# Editing a Nanobody Against a Bacterial Phosphatase-Family Protein

A surface that mixes oily side chains with exposed backbone and acidic groups poses a chemical problem: a binder must cover the nonpolar parts without stripping water from polar atoms it cannot pair. Such a site lies on the TLP18.3, Psb32 and MOLO-1 founding protein of phosphatase from Nakamurella panacisegetis, shown here in what may be a single domain.

Target sequence: MSGPAHGSEKAGPAEVVHKLACSAGRVDNPPAPIASGATLPDMHPPNASQAMEIPLRTGAELLERVSSLVGRAITARQVWVMFLDRQRRQMPVLIPIGDTPPRPRADMIGGLMNMISRVLDQQAPGGSAVLALERWGPSRATRSDQVWTDALIDGAERAGVELAGLFLVTSDDIRSALGSELS

Starting nanobody: QVQLQQSGGGLVQAGGSLRLSCAASGRTSSIISFGWFRQAPGKEREFVGGILWEGGSTTYADSVRGRFTISRDDAKATVYLQMNSLKPEDTAVYYCATRVLVSSGGLQVLEIIWGQGTQVTVSS

The two are predicted to dock like this:
């Protein structure tokens, strides 16, 4: 039941990250580790092994990757967590953070950032996080979206977590929430 | 590949209750979450509530909080919407949707699969 069928190999990075997130108590029964794909020349999603080798250096590259991984909103509010290593290669894990009220509580943000910091320290030293805030509704940012994105940015700064990206995922589109704000 | 089959709708008087079911088949190990939506005639589809498959964390729209409850049966890959204290305003076609992990060329992505819809009518 445990481990791969092809011999005695160590748990992969996604499995280790998933276990660390669960033990930190910040993820309500997260799903099994999710492998990410590689970028292909056209619109095709890349293979998982190729994706983990291709650095995601620009906001446009990150947006495209998040769009292919998350899609469009089907929940009222959920935060998704992804990780990049020091070379900005995506780790093959996608962690849902549920139970996200319209206004974040400081202890929720602190706990989330502590979990992210531990994962990065143990599995991707010098790495960064990519966050997506999913919520059902039209693309225009709400007050709640602004409060959430500000809290995530401030929380990351306080915890020393580098945010490589922060995205708002709505029913209509996905777009960056870093830098220019959602005003 | 995942398919959804809904059941359980019908006609009920105000104040009554109904339980909707949404059963997934196919590659159900790929299911990440379910959402319930509804659409009344002439209105846009609106979110009712959702559940993360692992852990069972739920979220509800304000208009149904306290009256509707989402639950699941892991073995049957089925999610339920228990609707209590029904009002005429709850009259709509109810849809379930699931977000699933799909591998395409080795890349895992999340896709949304919609159920066929079921009519709920609440008479005054």
């Amino acid at each position: 039941m445990s481990g791969p069928a092809h011999g005695s190999e160590k748990a992969g990075p996604a499995e280790v990250v998933h276990k660390l997130a669960c033990s930190a108590g910040r993820v309500d029964n997260p799903p099994a580790p999710i492998a990410s794909g590689a970028t292909l020349p056209d619109m095709h999603p890349p293979n998982a092994s190729q994706a983990m080798e291709i650095p995601l250096r620009t906001g446009a590259e990150l947006l495209e990757r998040v769009s292919s991984l998350v899609g469009r909103a089907i929940t009222a509010r959920q935060v998704w967590v992804m990780f990049l290593d020091r070379q900005r290669r995506q780790m093959p894990v996608l962690i849902p953070i549920g139970d996200t009220p319209p206004r974040p509580r400081a202890d929720m943000i602190g706990g989330l950032m502590n979990m992210i910091s531990r994962v990065l320290d143990q599995q991707a030293p010098g790495g960064s996080a990519v966050l997506a805030l999913e919520r059902w509704g039209p693309s225009r940012a709400t007050r709640s979206d602004q409060v959430w994105t500000d809290a995530l940015i401030d929380g990351a700064e306080r915890a020393g977590v580098e945010l490589a990206g922060l995205f708002l995922v709505t029913s209509d589109d996905i777009r960056s929430a870093l830098g220019s704000e959602l005003s | 590949q995942v398919q959804l089959q809904q059941s359980g709708g019908g006609l009920v008087q105000a104040g009554g209750s109904l339980r909707l079911s949404c059963a997934a088949s196919g590659r159900t190990s790929s299911i990440i979450s379910f959402g319930w939506f509804r659409q009344a005639p002439g209105k846009e589809r609106e979110f009712v509530g959702g559940i993360l498959w692992e852990g069972g964390s739920t979220t509800y729209a304000d208009s149904v909080r306290g009256r509707f409850t989402i639950s699941r049966d892991d073995a049957k890959a089925t999610v339920y919407l228990q609707m209590n204290s029904l009002k005429p305003e709850d009259t709509a076609v109810y849809y379930c949707a699931t977000r699933v992990l799909v591998s395409s060329g080795g890349l895992q992505v999340l896709e949304i699969i919609w159920g066929q819809g079921t009519q709920v009518t609440v008479s005054s």

Numbering is sequential along each chain and follows no antibody scheme. All structures and binding outcomes here are computed, not measured. Each round edits the best nanobody so far, called the incumbent.

## Round 1

L107V shortens a CDR3 leucine that rests against the target's Leu69. In the model, the edit appears to impair binding, and the incumbent stays.

No reliable pose emerges. Valine branches closer to the backbone and may lack the reach this position needs.

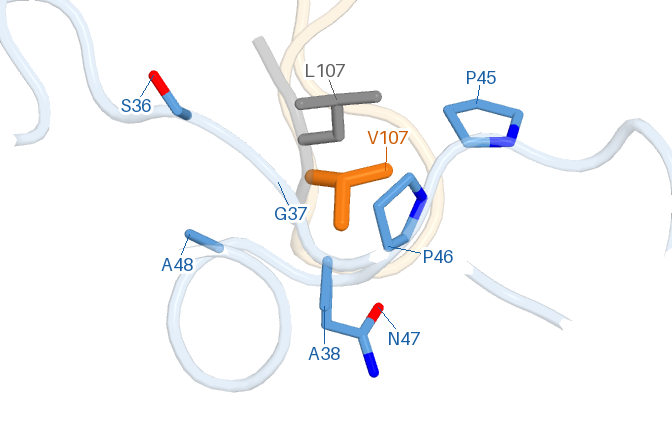
L107V, overlaid on the earlier pose near target Pro46, Asn47 and Ala48, with the old side chain gray, the new one orange and target residues blue. Each close-up shows one of several predicted models, with close polar atoms joined by dashes; the description keeps to bonds found in a majority of the models.

## Round 2

L110A trims a CDR3 leucine that contacts target Leu69, Val70, Trp80 and Leu94 and forms a backbone hydrogen bond with Leu69. Versus the incumbent, the variant is predicted to be much the stronger binder, and it takes over.

Ala110 keeps the hydrogen bond and the Trp80 contact. The pose shifts, bringing the binder's Leu107 against target Pro92 and pairing the backbone of its Gln108 with that proline's. The leucine probably propped the loop away from a closer fit.

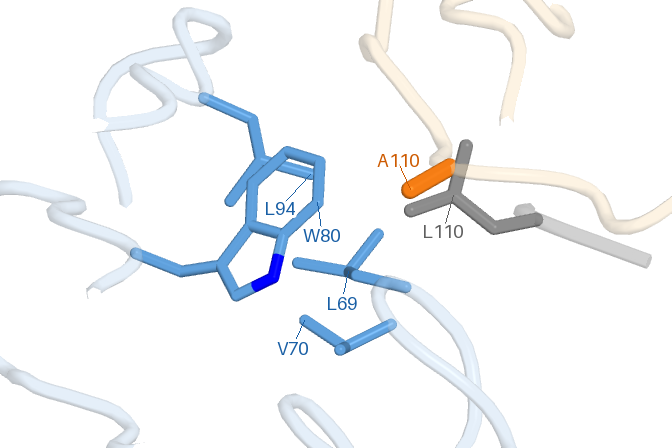
L110A beside target Leu69, Val70, Trp80 and Leu94.

## Round 3

S33I enlarges a CDR1 serine that grazes target Ile74, Thr75 and Gln78. R99M replaces a CDR3 arginine that hydrogen-bonds to the backbone of target Val70 and Arg72, lies against Ile74 and Trp80, and forms a salt bridge with Glu134. Together they yield a far looser predicted binder and are dropped.

The model finds no convincing pose. Methionine cannot reproduce arginine's polar bonds, a plausible cause, although Ile33 may contribute.

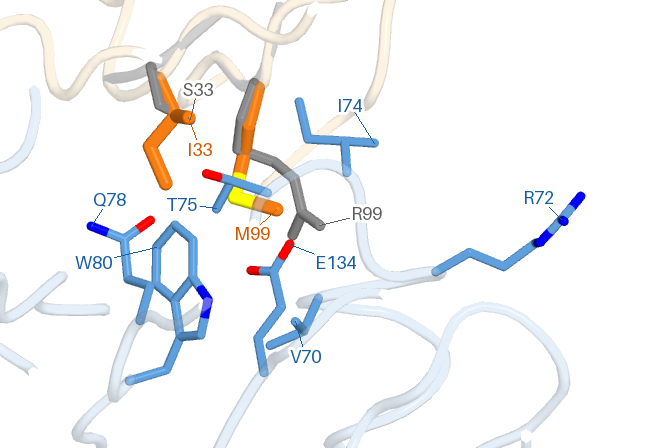
R99M and S33I, overlaid on the earlier pose near target Val70, Arg72, Thr75 and Glu134.

## Round 4

L101P replaces a CDR3 leucine touching target Pro31, Leu94 and Pro96, while A110L restores leucine beside target Leu69 and Trp80. The pair appears to impair modelled binding severely, so the incumbent stands.

No dependable pose remains. Undoing round 2 is presumably costly, and proline may also distort the loop.

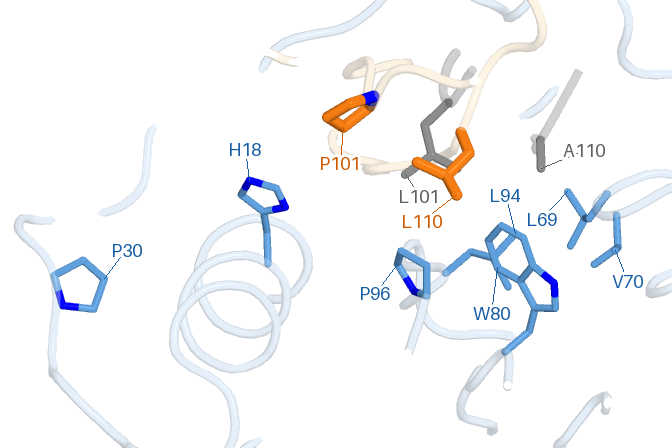
A110L and L101P among target Leu69, Trp80, Leu94 and Pro96.

## Round 5

L107I changes the branching of the residue against target Leu69 and Pro92, and A110L again enlarges the alanine on target Trp80. This variant is expected to be far weaker than the incumbent and is discarded.

Its placement is uncertain. The starting design has a defined pose with Leu110, but loses it with either valine or isoleucine at 107, suggesting that branching next to the backbone fits poorly there.

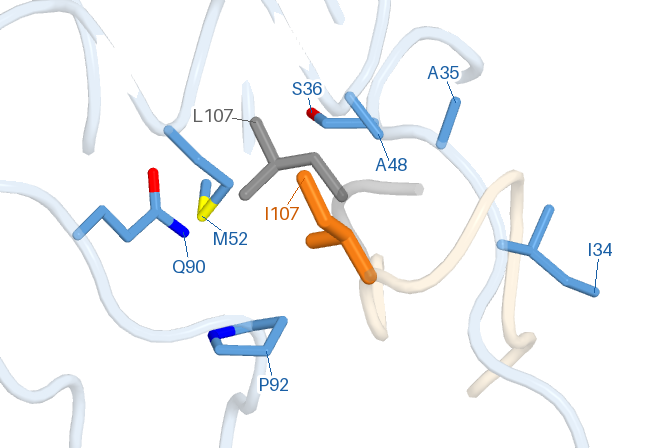
L107I near target Met52, Gln90 and Pro92.

## Round 6

W53A removes a CDR2 tryptophan with no lasting target contact. G105Y replaces a CDR3 glycine that brushes target Ala48 and Met52. These edits yield a looser binder in the prediction and are not kept.

Ala53 also makes no lasting contact, while Tyr105 meets target Asn47 and forms a backbone hydrogen bond with Ala48. However, the pose moves and the binder's Arg99 loses its bond to target Val70, which may outweigh the gain.

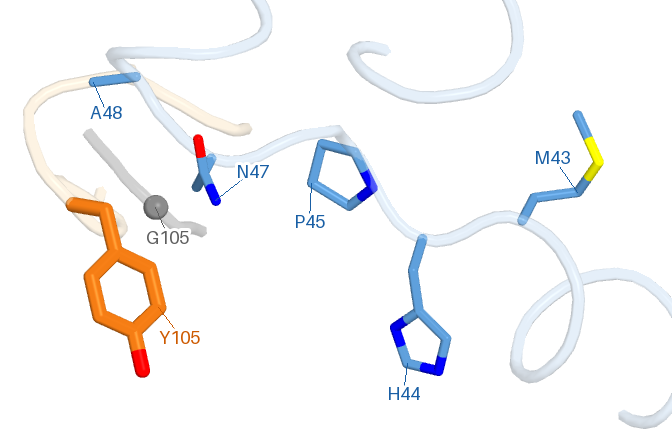
G105Y near target Pro45, Asn47 and Ala48.

## Round 7

L101F puts an aromatic ring in place of the leucine on target Pro31, Leu94 and Pro96. A110V enlarges the alanine on target Trp80. The combination appears to weaken predicted binding greatly and is set aside.

The model cannot place it with confidence. Crowding at 110 would agree with the leucine results, but the phenylalanine could also be responsible.

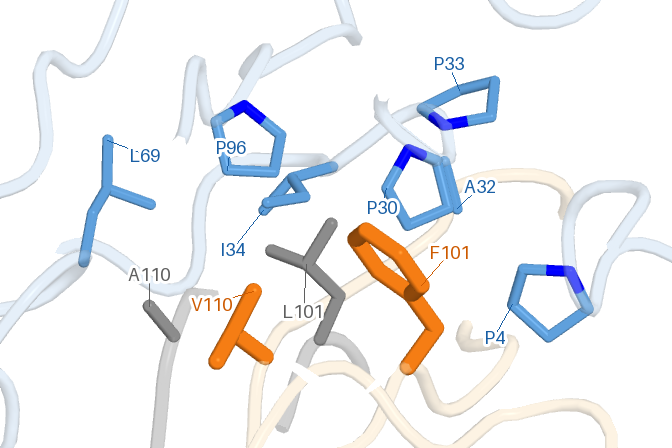
L101F and A110V near target Pro30, Leu69 and Pro96.

## Round 8

G50P stiffens a CDR2 position that skims target Thr75, and V109L lengthens a CDR3 valine on target Leu69. The variant is predicted to bind about as well as the incumbent, which remains.

In a shifted pose, Pro50 skims target Ala76 and Leu109 still meets Leu69. Both edits seem tolerated, though opposing effects could cancel.

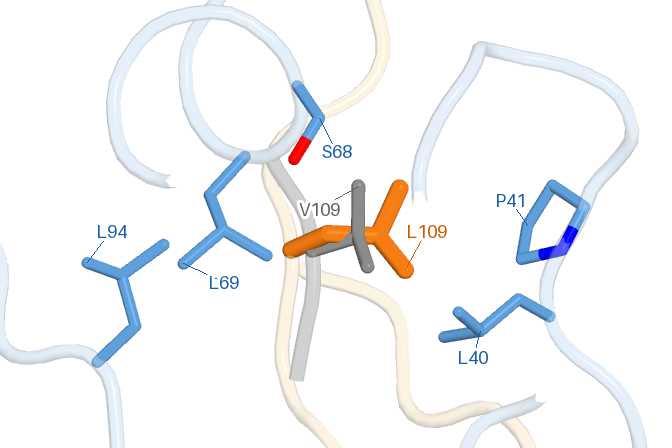
V109L near target Ser68, Leu69 and Leu94.

## Round 9

R99W alone replaces the arginine linking target Glu134 with the Val70 and Arg72 backbone. It yields a much looser modelled binder and is rejected.

No credible pose results. Tryptophan offers nonpolar surface, but its rigid, neutral ring probably cannot satisfy this cluster of oxygen atoms.

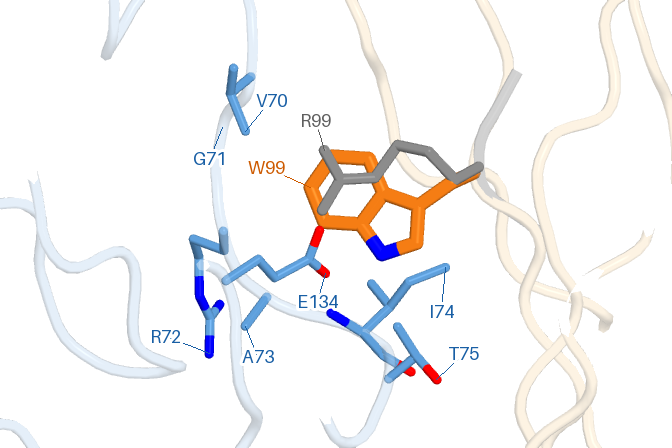
R99W, overlaid on the earlier pose near target Val70, Arg72, Ile74 and Glu134.

## Round 10

R99D reverses the charge of the same arginine, the partner of target Glu134. By prediction, it appears to impair binding heavily, leaving the incumbent in place.

Again the pose is unresolved. Aspartate is short, cannot donate these hydrogen bonds and should repel the glutamate. With methionine and tryptophan, it points to a need for a long, positive hydrogen-bond donor.

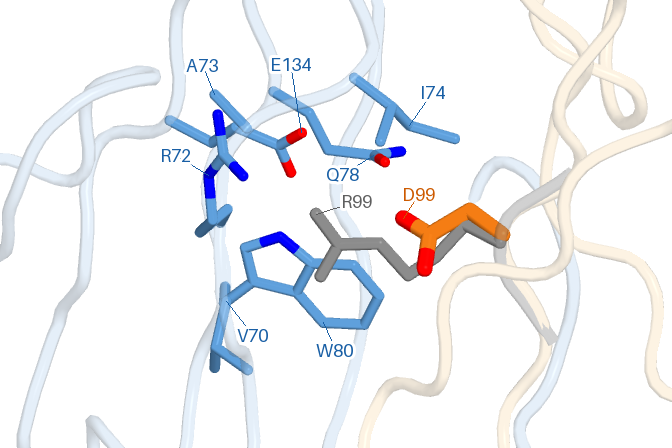
R99D, overlaid on the earlier pose near target Val70, Arg72, Trp80 and Glu134.

## Round 11

S33G removes the side chain grazing target Ile74, Thr75 and Gln78. L52I reshapes a CDR2 leucine lying on target Gly98. The variant is computed to be weaker than the incumbent and goes no further.

The pose shifts, Gly33 has no persistent contact, and Ile52 meets target Ala76 instead. Either change could loosen this edge of the interface.

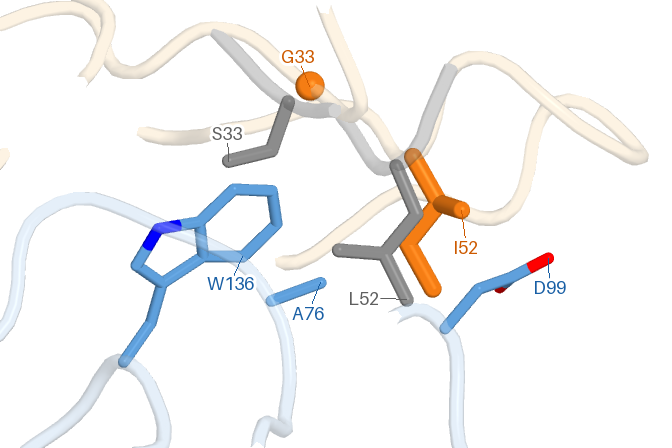
L52I and S33G near target Ala76, Asp99 and Trp136, with the old binder overlaid on the new pose.

## Round 12

G105Y again replaces the glycine near target Ala48 and Met52, now with I112L, which alters a CDR3 isoleucine on target Ile74. The pair yields a looser predicted binder and is dropped.

In the adjusted pose, Tyr105 lies on target Ala48 and Leu112 retains Ile74, so contacts do not explain the decline. Both Tyr105 variants lose ground, hinting that glycine's flexibility matters, though neither isolates the edit.

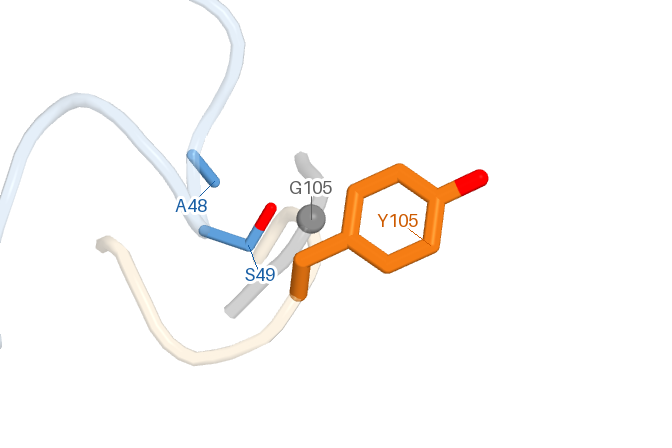
G105Y near target Ala48 and Ser49, with the old binder overlaid on the new pose.

## Round 13

S33T adds a methyl group to the serine near target Ile74, Thr75 and Gln78. G55S gives a hydroxyl to a CDR2 position without steady target contact. Together they appear to improve modelled binding, and the variant becomes the incumbent.

As the pose adjusts, Thr33 settles against target Thr75 and Ser55 just reaches target Asp99. Small polar residues may fill these gaps without crowding, but their contributions cannot be separated.

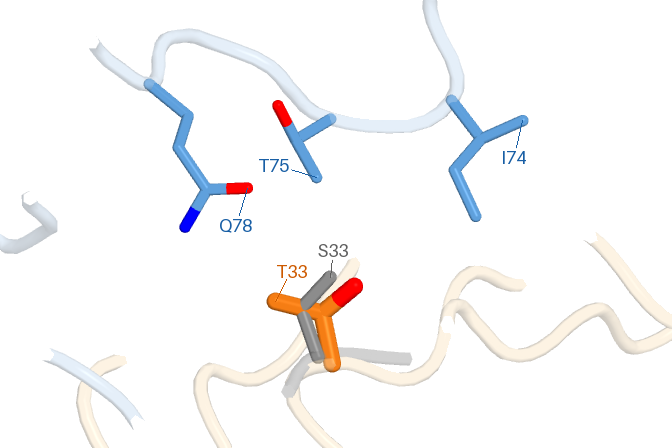
S33T beside target Ile74, Thr75 and Gln78.

## Round 14

L52P replaces the leucine now touching target Asp28, Gly98 and Asp99. T59Y enlarges a CDR2 threonine on target Ala76. Versus the incumbent, this is expected to be the weaker binder, and it is not retained.

The pose changes. Tyr59 keeps target Ala76 and adds Trp136, but Pro52 loses steady contact, perhaps the greater cost.

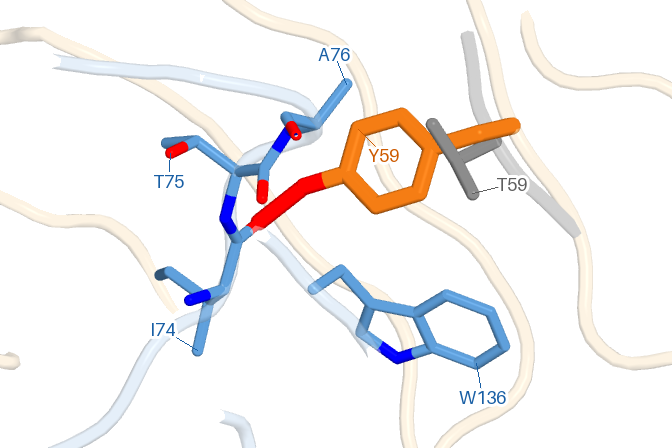
T59Y near target Ala76 and Trp136, with the old binder overlaid on the new pose.

## Round 15

L52Y places tyrosine at the position facing target Asp28, Gly98 and Asp99. S103L enlarges a CDR3 serine that brushes target Ile34. The pair yields a tighter predicted binder, which replaces the incumbent.

In the shifted pose, Tyr52 keeps target Gly98 and Asp99 and hydrogen-bonds to the Arg77 backbone, while Leu103 makes no lasting contact. Tyrosine's combined ring and hydroxyl offer the likelier explanation, though it is never tested alone.

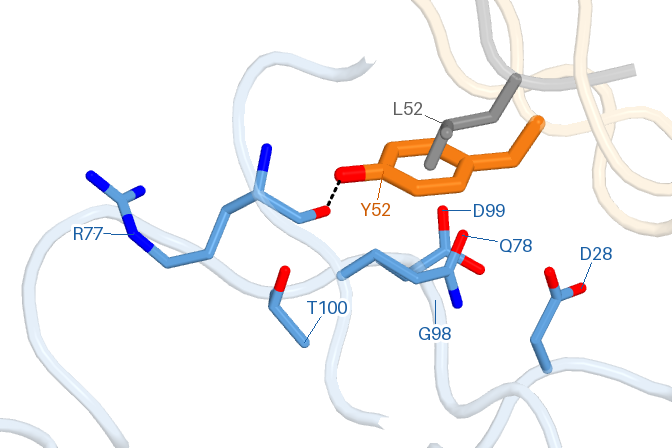
L52Y near target Asp28, Arg77, Gly98 and Asp99.

## The resulting design

The best design overall carries S33T, L52Y, G55S, S103L and L110A. Its interface is modelled with confidence, and it is predicted to bind far better than the starting nanobody.

Final sequence: QVQLQQSGGGLVQAGGSLRLSCAASGRTSSIITFGWFRQAPGKEREFVGGIYWESGSTTYADSVRGRFTISRDDAKATVYLQMNSLKPEDTAVYYCATRVLVLSGGLQVAEIIWGQGTQVTVSS

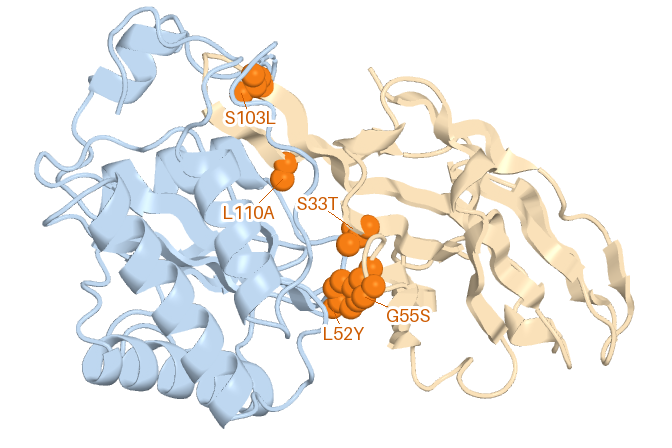
The final complex, with the target pale blue, the binder pale orange and side chains that differ from the start as orange spheres.

## What this target wants

The predictions favor a CDR3 anchored by Arg99, which pairs with target Glu134 and the Val70 and Arg72 backbone. They also favor a small alanine at binder position 110, apparently letting Gln108 hydrogen-bond to the backbone of target Pro92 and Leu94. The binder's Leu101, Leu107, Val109 and Ile112 supply nonpolar cover for target Leu94, Pro92, Leu69 and Ile74, while framework Phe37 and Phe47 rest on target Trp136.

Along CDR1 and CDR2, the models favor side chains that combine close fit with polarity: Thr33 against target Thr75, Tyr52 reaching the target's Arg77 backbone, and Ser55 and Ser57 hydrogen-bonding to target Asp99.

The predictions argue against replacing binder Arg99, adding bulk at 110, or using valine or isoleucine at 107. Tyrosine at 105, proline or isoleucine at 52, glycine or isoleucine at 33, and proline or phenylalanine at 101 also look unfavorable, though only from combined edits.